Client: The target is the cation transport regulator ChaB. Its site is a largely helical surface flanked by loops, and the binder is an antibody Fv.

Target sequence: MEATWMPHSEHGEIHDRAELPESVYAFPRQRKEPLTDATHVKNALARFDQVEGVSDADRDLAFANIKKAAAHYGVELHENNWRELGR

Starting design: VH: EVQLVQSGAEVKKPGESLKISCKGSGYTSTDYYIGWVRQMPGKGLEWMGDIFIFFDDQTYSEKFKVQVTISADKSISTAYLQWSSLKASDTAMYYCARMPNNPNDDLEGVIDYWGQGTLVTVSS VL: DIVMTQTPLSLSVTPGQPASISCRSSQSLYRSWMPNQLHWYLQKPGQSPQLLIYKVSNRFSGVPDRFSGSGSGTDFTLKISRVEAEDVGVYYCSQSTYIPITFGQGTKVEIK

Backbone model:
Amino acid sequence: MEATWMPHSEHGEIHDRAELPESVYAFPRQRKEPLTDATHVKNALARFDQVEGVSDADRDLAFANIKKAAAHYGVELHENNWRELGR
Amino acid sequence: EVQLVQSGAEVKKPGESLKISCKGSGYTSTDYYIGWVRQMPGKGLEWMGDIFIFFDDQTYSEKFKVQVTISADKSISTAYLQWSSLKASDTAMYYCARMPNNPNDDLEGVIDYWGQGTLVTVSS
Amino acid sequence: DIVMTQTPLSLSVTPGQPASISCRSSQSLYRSWMPNQLHWYLQKPGQSPQLLIYKVSNRFSGVPDRFSGSGSGTDFTLKISRVEAEDVGVYYCSQSTYIPITFGQGTKVEIK
């Protein structure tokens, strides 16, 4: 699955979540699980199974986005797919 | 100084609604989750769910997901826990809890400050 | 859900003596991107819980050095090298590696 995630300006004053482009989210169309820094990447991983209203295809894209963001922010991630997070 | 100040104790009857609050001060509220933890009389601690105020993004424990609503008003740094129809089994102490979400903070994923608690008593 | 099991559930200690509390998780709390998110809280009589130890072994600001934490994976320990009267209360371990966040049953520490 090709990732859609792109880095955003960190530490900018974002006063409304509507100001963030879809490309900062793990689930871009749903605008769920922002990937704006290393801590958000870790929380997106920890909370991945709690995201509702998403298909398996949405989860495939979200995990690809998380992997790209993890590489960018230096978050160590050994899992190859989201089904491994539940172990 | 970081403070979480909760609304006062409540005495309610079954079937009534209730919304309790947790106001944060002494920090920038948009960088934190605010969680809710239940403590039933004589019992331990149960995480009910949390909200990341900046994104208005809730996560619930499955046990509590249909029973309560968690919300926030970021303009006044306040999180809320709400019931539409209280039961006697909801009698408990409810704590709000701050959890950092800052990449430079060694405390991510940790509850670093707790509110004073709101005692909710539900009886006929 | 991760079950956190504390032993003992109650502990009566002579002042100045050591105390040790065990916390075991139903599965490993180690993840490479969020390793061993195991924390200890103290709830003194009539008070809210307060953070003592975070991420296994780190003392929170203002916590005396007689408190120490250790462990990994599924087995974790809180030690108090010399129990003082101000240490009475209920100690909880908690994990945040997995959602939902879960707590142990608590260990009540008293002075005898």

How should I read the comparisons?

Consultant: Every structure and outcome here is computed rather than measured, by modelling the complex and assessing its interface. Each trial is compared with the parent, meaning the best design so far. H: and L: mark the binder's heavy and light chains, and unprefixed residues belong to the target. Numbering is sequential along each chain, with no antibody scheme.

Client: What does H:Asp50→Ser do?

Consultant: It ranks far worse than the starting design. This CDR-H2 aspartate forms a salt bridge with Arg47, whereas the serine variant cannot be placed reliably on the target. Serine is shorter and uncharged, so the likely cost is leaving the arginine without its negative partner.

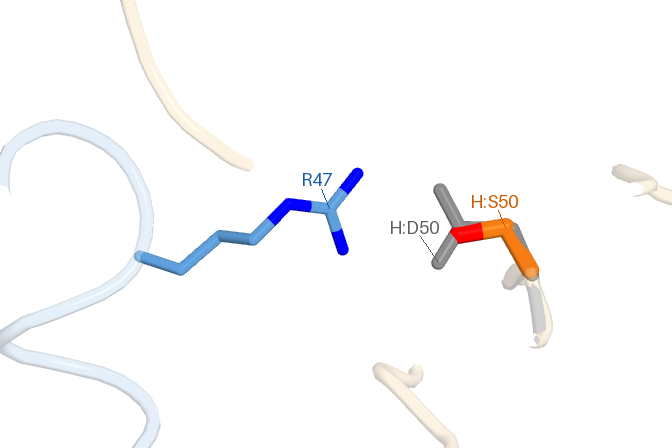
H:Asp50→Ser is laid onto the parent's pose beside Arg47, with the old side chain gray, the new one orange and the target blue. Each close-up shows one of several predicted models, with close polar atoms joined by dashes; the discussion ignores those that don't recur across predictions.

Client: How about H:Pro103→Leu + L:Arg31→Trp?

Consultant: The pair scores far below the parent. H:Pro103 in CDR-H3 rests against Asp37 and Thr39, and L:Arg31 in CDR-L1 hydrogen-bonds to the backbone of Leu85. The variant has no trustworthy pose. Losing proline's rigidity or replacing a flexible charged side chain with a bulky ring could each hurt, but this trial cannot separate them.

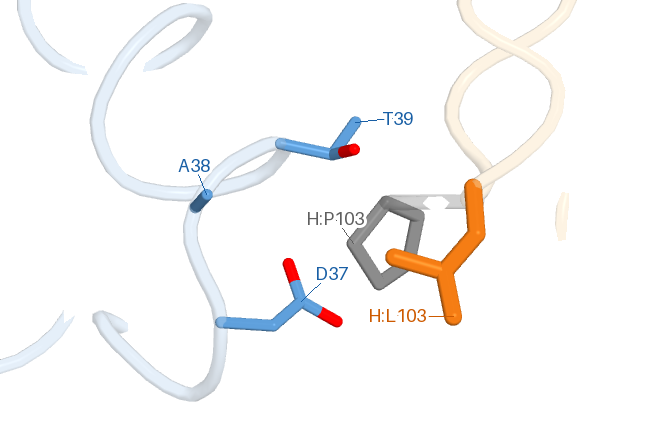
H:Pro103→Leu is shown with Asp37, Ala38 and Thr39.

Client: And H:Thr59→Gln?

Consultant: That edit is predicted to be harmful. The CDR-H2 threonine hydrogen-bonds to Arg47 and lies against Gln50. With glutamine, the model is too uncertain to assign contacts. Glutamine can also form hydrogen bonds, but its extra length may carry the polar group past the spot that threonine's hydroxyl reaches.

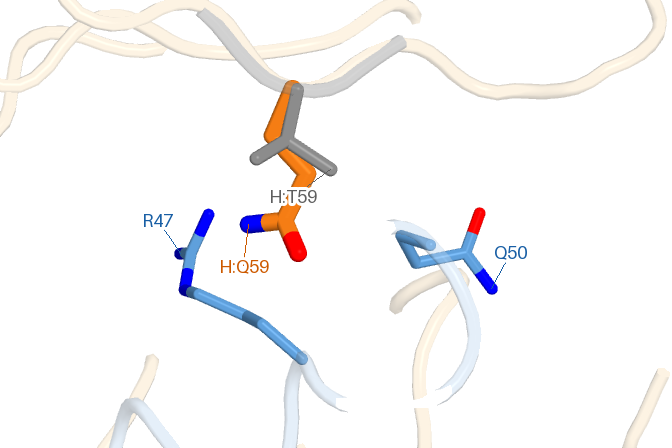
H:Thr59→Gln is overlaid on the parent's pose near Arg47 and Gln50.

Client: What happens with H:Asp57→Glu?

Consultant: It ranks better and becomes the parent. The aspartate, also in CDR-H2, sits close to the like charge of Glu33. Glutamate still has that unfavorable neighbor, but adds a hydrogen bond to its backbone. The extra methylene probably supplies the reach for that bond without altering the charge.

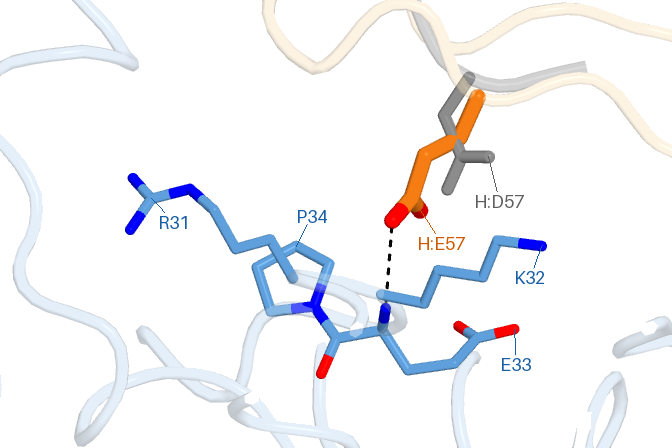
H:Asp57→Glu is shown with Arg31, Lys32, Glu33 and Pro34.

Client: How does L:Trp33→Arg fare?

Consultant: It ranks far worse. This CDR-L1 tryptophan nestles against Lys42, Leu45, Ala46 and Leu77, a mostly hydrophobic patch when the lysine's carbon chain is included. No dependable arrangement emerges for the arginine variant. Presumably a charged group is a poor substitute for a broad ring on such a surface.

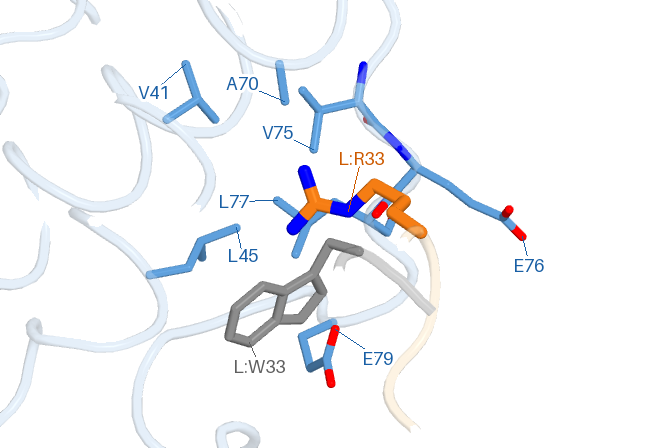
L:Trp33→Arg is laid onto the parent's pose near Leu45, Val75, Glu76 and Leu77.

Client: What about L:Pro100→Asp?

Consultant: It is predicted to be very harmful. The CDR-L3 proline only grazes Arg87, and the variant's placement is uncertain, so the contacts do not explain the size of the loss. One possibility is that proline shapes the loop that holds L:Ile99 against Arg47 and Gln50.

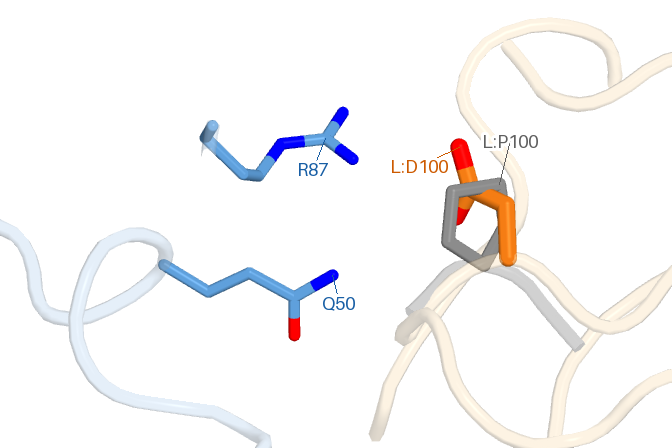
L:Pro100→Asp is shown with Gln50 and Arg87.

Client: Where does H:Tyr33→Lys land?

Consultant: It scores far below the parent. The CDR-H1 tyrosine leans on Arg47, while the lysine variant yields no convincing complex. Lysine would bring a positive charge near that arginine, so repulsion is a plausible cause.

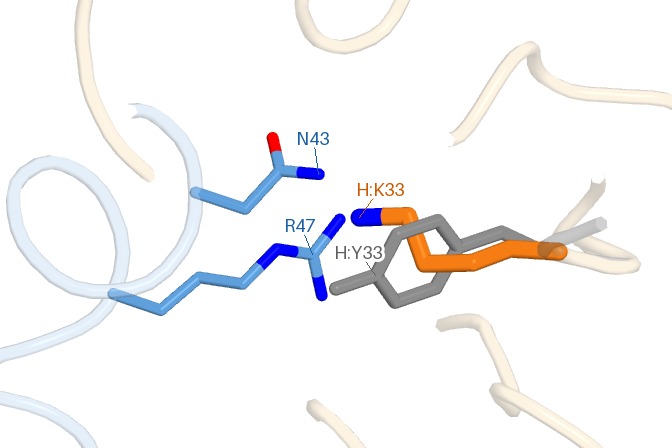
H:Tyr33→Lys is overlaid on the parent's pose beside Asn43 and Arg47.

Client: And H:Tyr33→Ile + H:Glu108→Asp?

Consultant: Together they rank better, and both are carried forward. Where tyrosine rests on Arg47, isoleucine only brushes Asn43 and Arg47. In CDR-H3, H:Glu108 touches Thr39 and forms a salt bridge with Lys42. The shorter aspartate gives up that bridge, stays against Thr39 and gains a hydrogen bond to it, while H:Asn101 loses its own contact with Thr39.

Neither edit can be credited alone. The result does suggest that a ring is dispensable at H:33, and that lysine's trouble lies more in its charge.

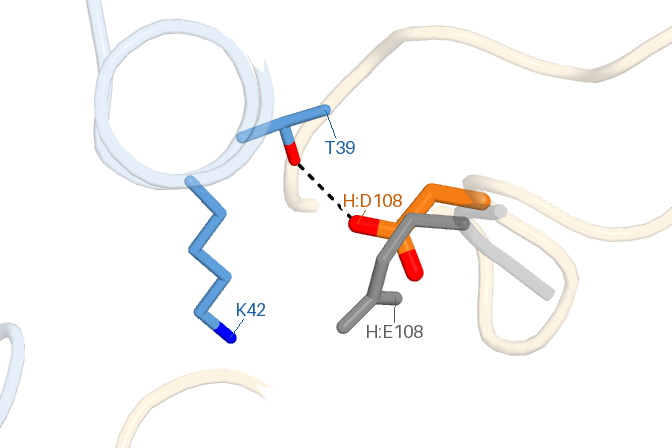
H:Glu108→Asp is shown with Thr39 and Lys42.

Client: What is the effect of H:Phe55→Ile?

Consultant: It is predicted to diminish binding sharply. This CDR-H2 phenylalanine fits among Leu20, Pro34 and His40, and the variant cannot be positioned with confidence. Isoleucine is hydrophobic too, but its shorter, branched shape probably cannot span the same surface as a flat ring.

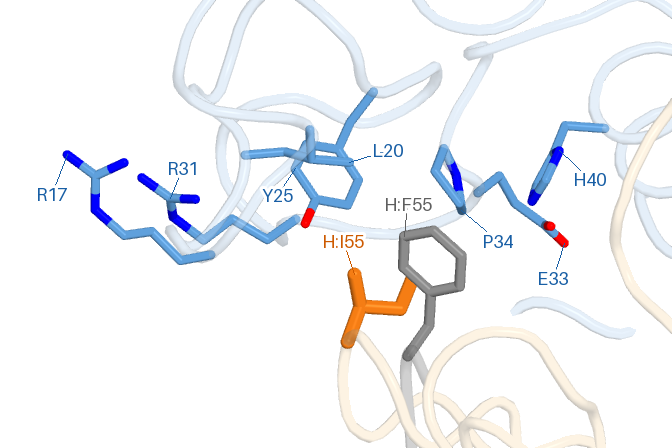
H:Phe55→Ile is shown with Arg17, Leu20, Tyr25, Pro34 and His40.

Client: And next door, H:Phe54→Tyr?

Consultant: That ranks far worse. The phenylalanine lies along the target loop of Ile14, His15, Asp16 and Arg17. Tyrosine adds only a hydroxyl, yet leaves no reliable pose to inspect. The larger, more polar tip may keep the ring from sitting in the same way.

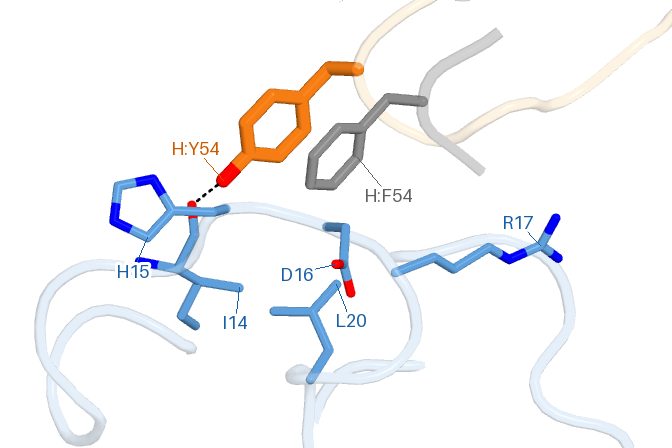
H:Phe54→Tyr is shown with Ile14, His15, Asp16 and Arg17.

Client: What does H:Phe52→Asp do?

Consultant: It scores far above the parent and takes its place. The CDR-H2 phenylalanine rests on Asn43, whereas aspartate hydrogen-bonds to His40. H:Thr59 also settles against Arg47. A small hydrogen-bond acceptor seems to suit this polar stretch of helix better than a bulky hydrophobic ring, and removing the ring may help the neighboring residues fit.

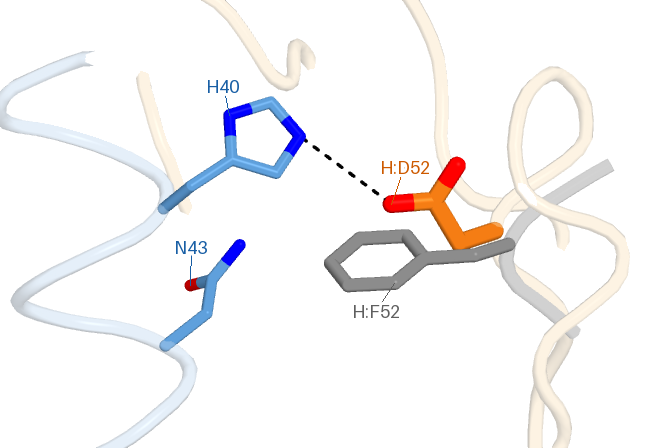
H:Phe52→Asp is shown with His40 and Asn43.

Client: How about H:Phe54→Tyr + H:Asp108→Leu?

Consultant: This combination ranks worse. Tyrosine hydrogen-bonds to the backbone of Ile14, but loses phenylalanine's packing from Ile14 through Arg17 and its backbone hydrogen bond to Arg17. Leucine touches Thr39, Lys42 and Asn43, but cannot keep aspartate's hydrogen bond to Thr39.

Elsewhere, H:Phe55 gains a backbone hydrogen bond to Arg17, and H:Asn101 comes to rest on His40. However, H:Asp52 loses its bond to His40, H:Asp56 its salt bridge with Arg17, and H:Glu57 its packing against Glu33. That pattern fits tyrosine disturbing CDR-H2, though leucine's share remains unknown.

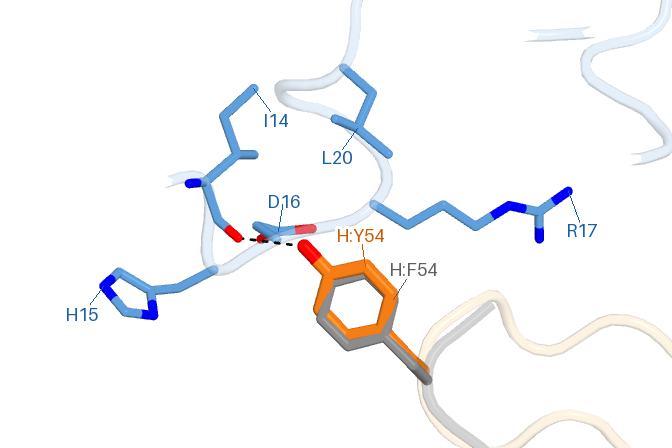
H:Phe54→Tyr is shown beside Ile14 through Arg17 and Leu20.

Client: What comes of H:Ile33→Phe + L:Trp33→Phe?

Consultant: The pair is predicted to be harmless, ranking about level, and the parent stays. H:Phe33 sits against Asn43 and Arg47, which isoleucine only skims. L:Phe33 keeps tryptophan's contacts with Lys42, Leu45 and Leu77, trading Ala46 for Leu85, and L:Ser32 picks up His78. Meanwhile, H:Phe54 loses Ile14, H:Thr59 stops packing against Arg47, and the bond from H:Asp52 to His40 disappears.

A smaller ring appears able to cover the hydrophobic patch, although the edits could offset each other. The level result also suggests that the His40 bond is not the whole benefit of H:Asp52.

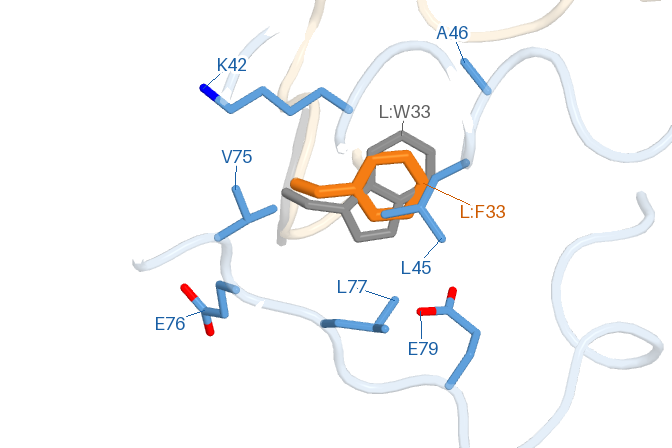
L:Trp33→Phe is shown with Lys42, Leu45, Ala46 and Leu77.

Client: How does H:Phe55→Ile behave in the current parent?

Consultant: It scores far below it. Here phenylalanine contacts Leu20, Tyr25, Pro34 and His40, while isoleucine reaches only Arg17 and Pro34. H:Asp52 also loses its bond to His40, and Arg17 loses both the backbone hydrogen bond with H:Phe54 and the salt bridge with H:Asp56. With a large loss in both backgrounds, the ring looks like an anchor for the surrounding loop.

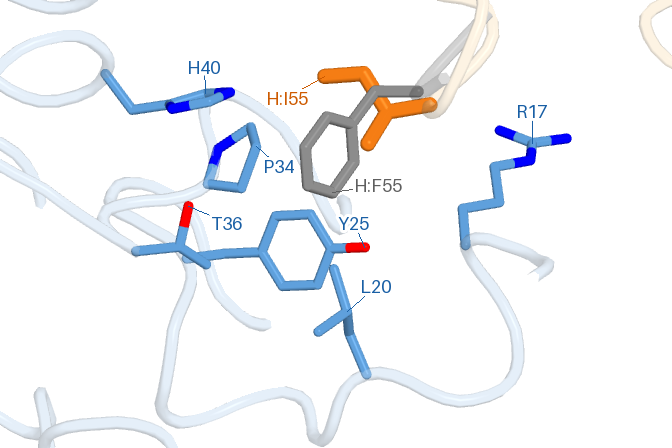
H:Phe55→Ile is shown among Arg17, Leu20, Tyr25, Pro34 and His40.

Client: What about L:Arg31→Gln?

Consultant: The ranking is essentially unchanged, so the parent keeps its arginine. The hydrogen bond to the Leu85 backbone goes, and glutamine makes only glancing contact with Glu79. That bond apparently contributes little, though this does not establish whether the earlier, bulkier tryptophan fits here.

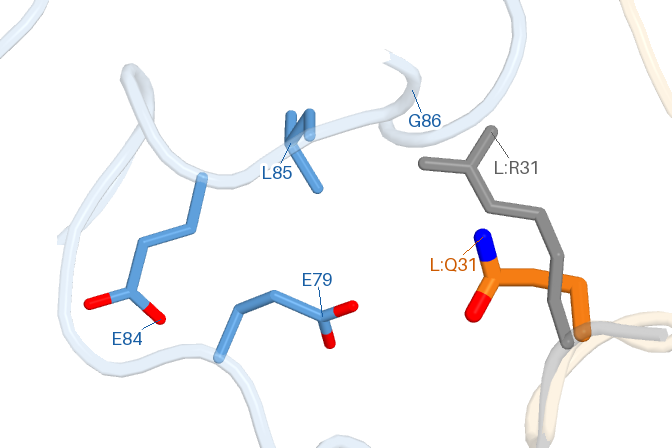
L:Arg31→Gln is shown with Glu79, Glu84, Leu85 and Gly86.

Client: And H:Phe55→Tyr + H:Pro103→Gln?

Consultant: They are predicted to diminish binding. Tyrosine retains phenylalanine's contacts with Leu20, Tyr25 and Pro34 but loses His40, and glutamine touches Asp37 as proline does. H:Asn101 gains packing against His40, while H:Asp52 loses its bond to that histidine. H:Glu57 and H:Thr59 also stop packing against Glu33 and Arg47, respectively. The added hydroxyl may shift the ring, or CDR-H3 may loosen without proline, but neither edit is isolated.

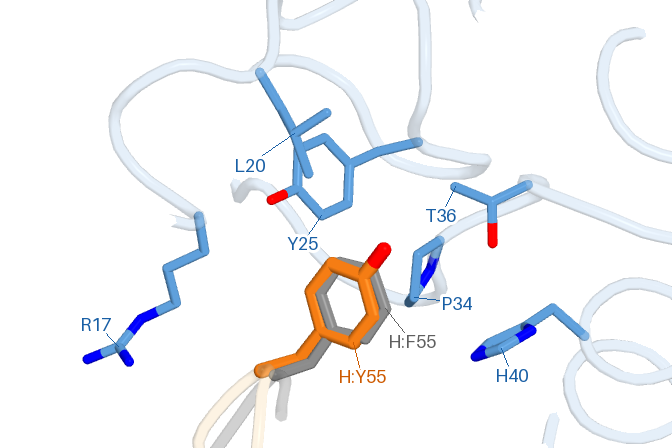
H:Phe55→Tyr is shown with Leu20, Tyr25, Pro34 and His40.

Client: Which design ranks best overall?

Consultant: The one carrying H:Tyr33→Ile + H:Phe52→Asp + H:Asp57→Glu + H:Glu108→Asp. It ranks far better than the start, and its interface is predicted with confidence.

Its sequence is: VH: EVQLVQSGAEVKKPGESLKISCKGSGYTSTDYIIGWVRQMPGKGLEWMGDIDIFFDEQTYSEKFKVQVTISADKSISTAYLQWSSLKASDTAMYYCARMPNNPNDDLDGVIDYWGQGTLVTVSS VL: DIVMTQTPLSLSVTPGQPASISCRSSQSLYRSWMPNQLHWYLQKPGQSPQLLIYKVSNRFSGVPDRFSGSGSGTDFTLKISRVEAEDVGVYYCSQSTYIPITFGQGTKVEIK

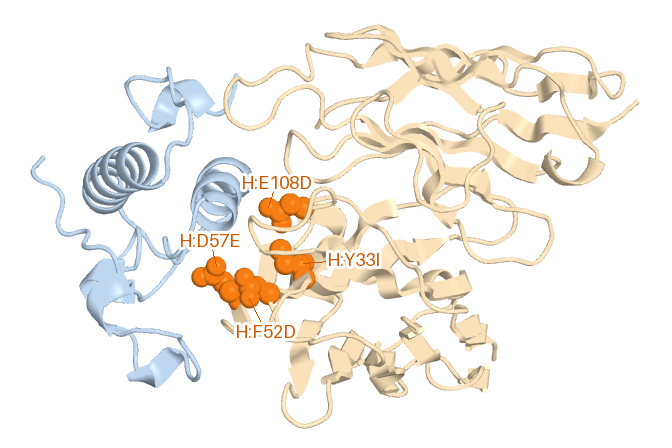
The whole final complex is shown with the target pale blue, the binder pale orange and the side chains that differ from the start as orange spheres.

Client: So what does this target want from a binder?

Consultant: The predictions favor aromatic anchors surrounded by well-placed polar side chains. CDR-H2 carries much of the interface, with H:Phe54 along Ile14 to Arg17 and H:Phe55 among Leu20, Tyr25, Pro34 and His40. At L:33 they favor a ring over Leu45 and Leu77, either tryptophan or, in the one pairing tried, phenylalanine.

For the polar surface, they favor H:Asp50 and H:Thr59 at Arg47, a small aspartate at H:52 beside His40, and glutamate at H:57 to reach the Glu33 backbone. Isoleucine at H:33 and aspartate at H:108 are supported as a pair, while L:31 accepts arginine or glutamine.

They disfavor positive charge at H:33 or L:33, serine at H:50, glutamine at H:59, tyrosine at H:54, isoleucine at H:55 and aspartate in place of L:Pro100. Tyrosine at H:55 and replacements for H:Pro103 also look risky, though that evidence comes only from combined edits.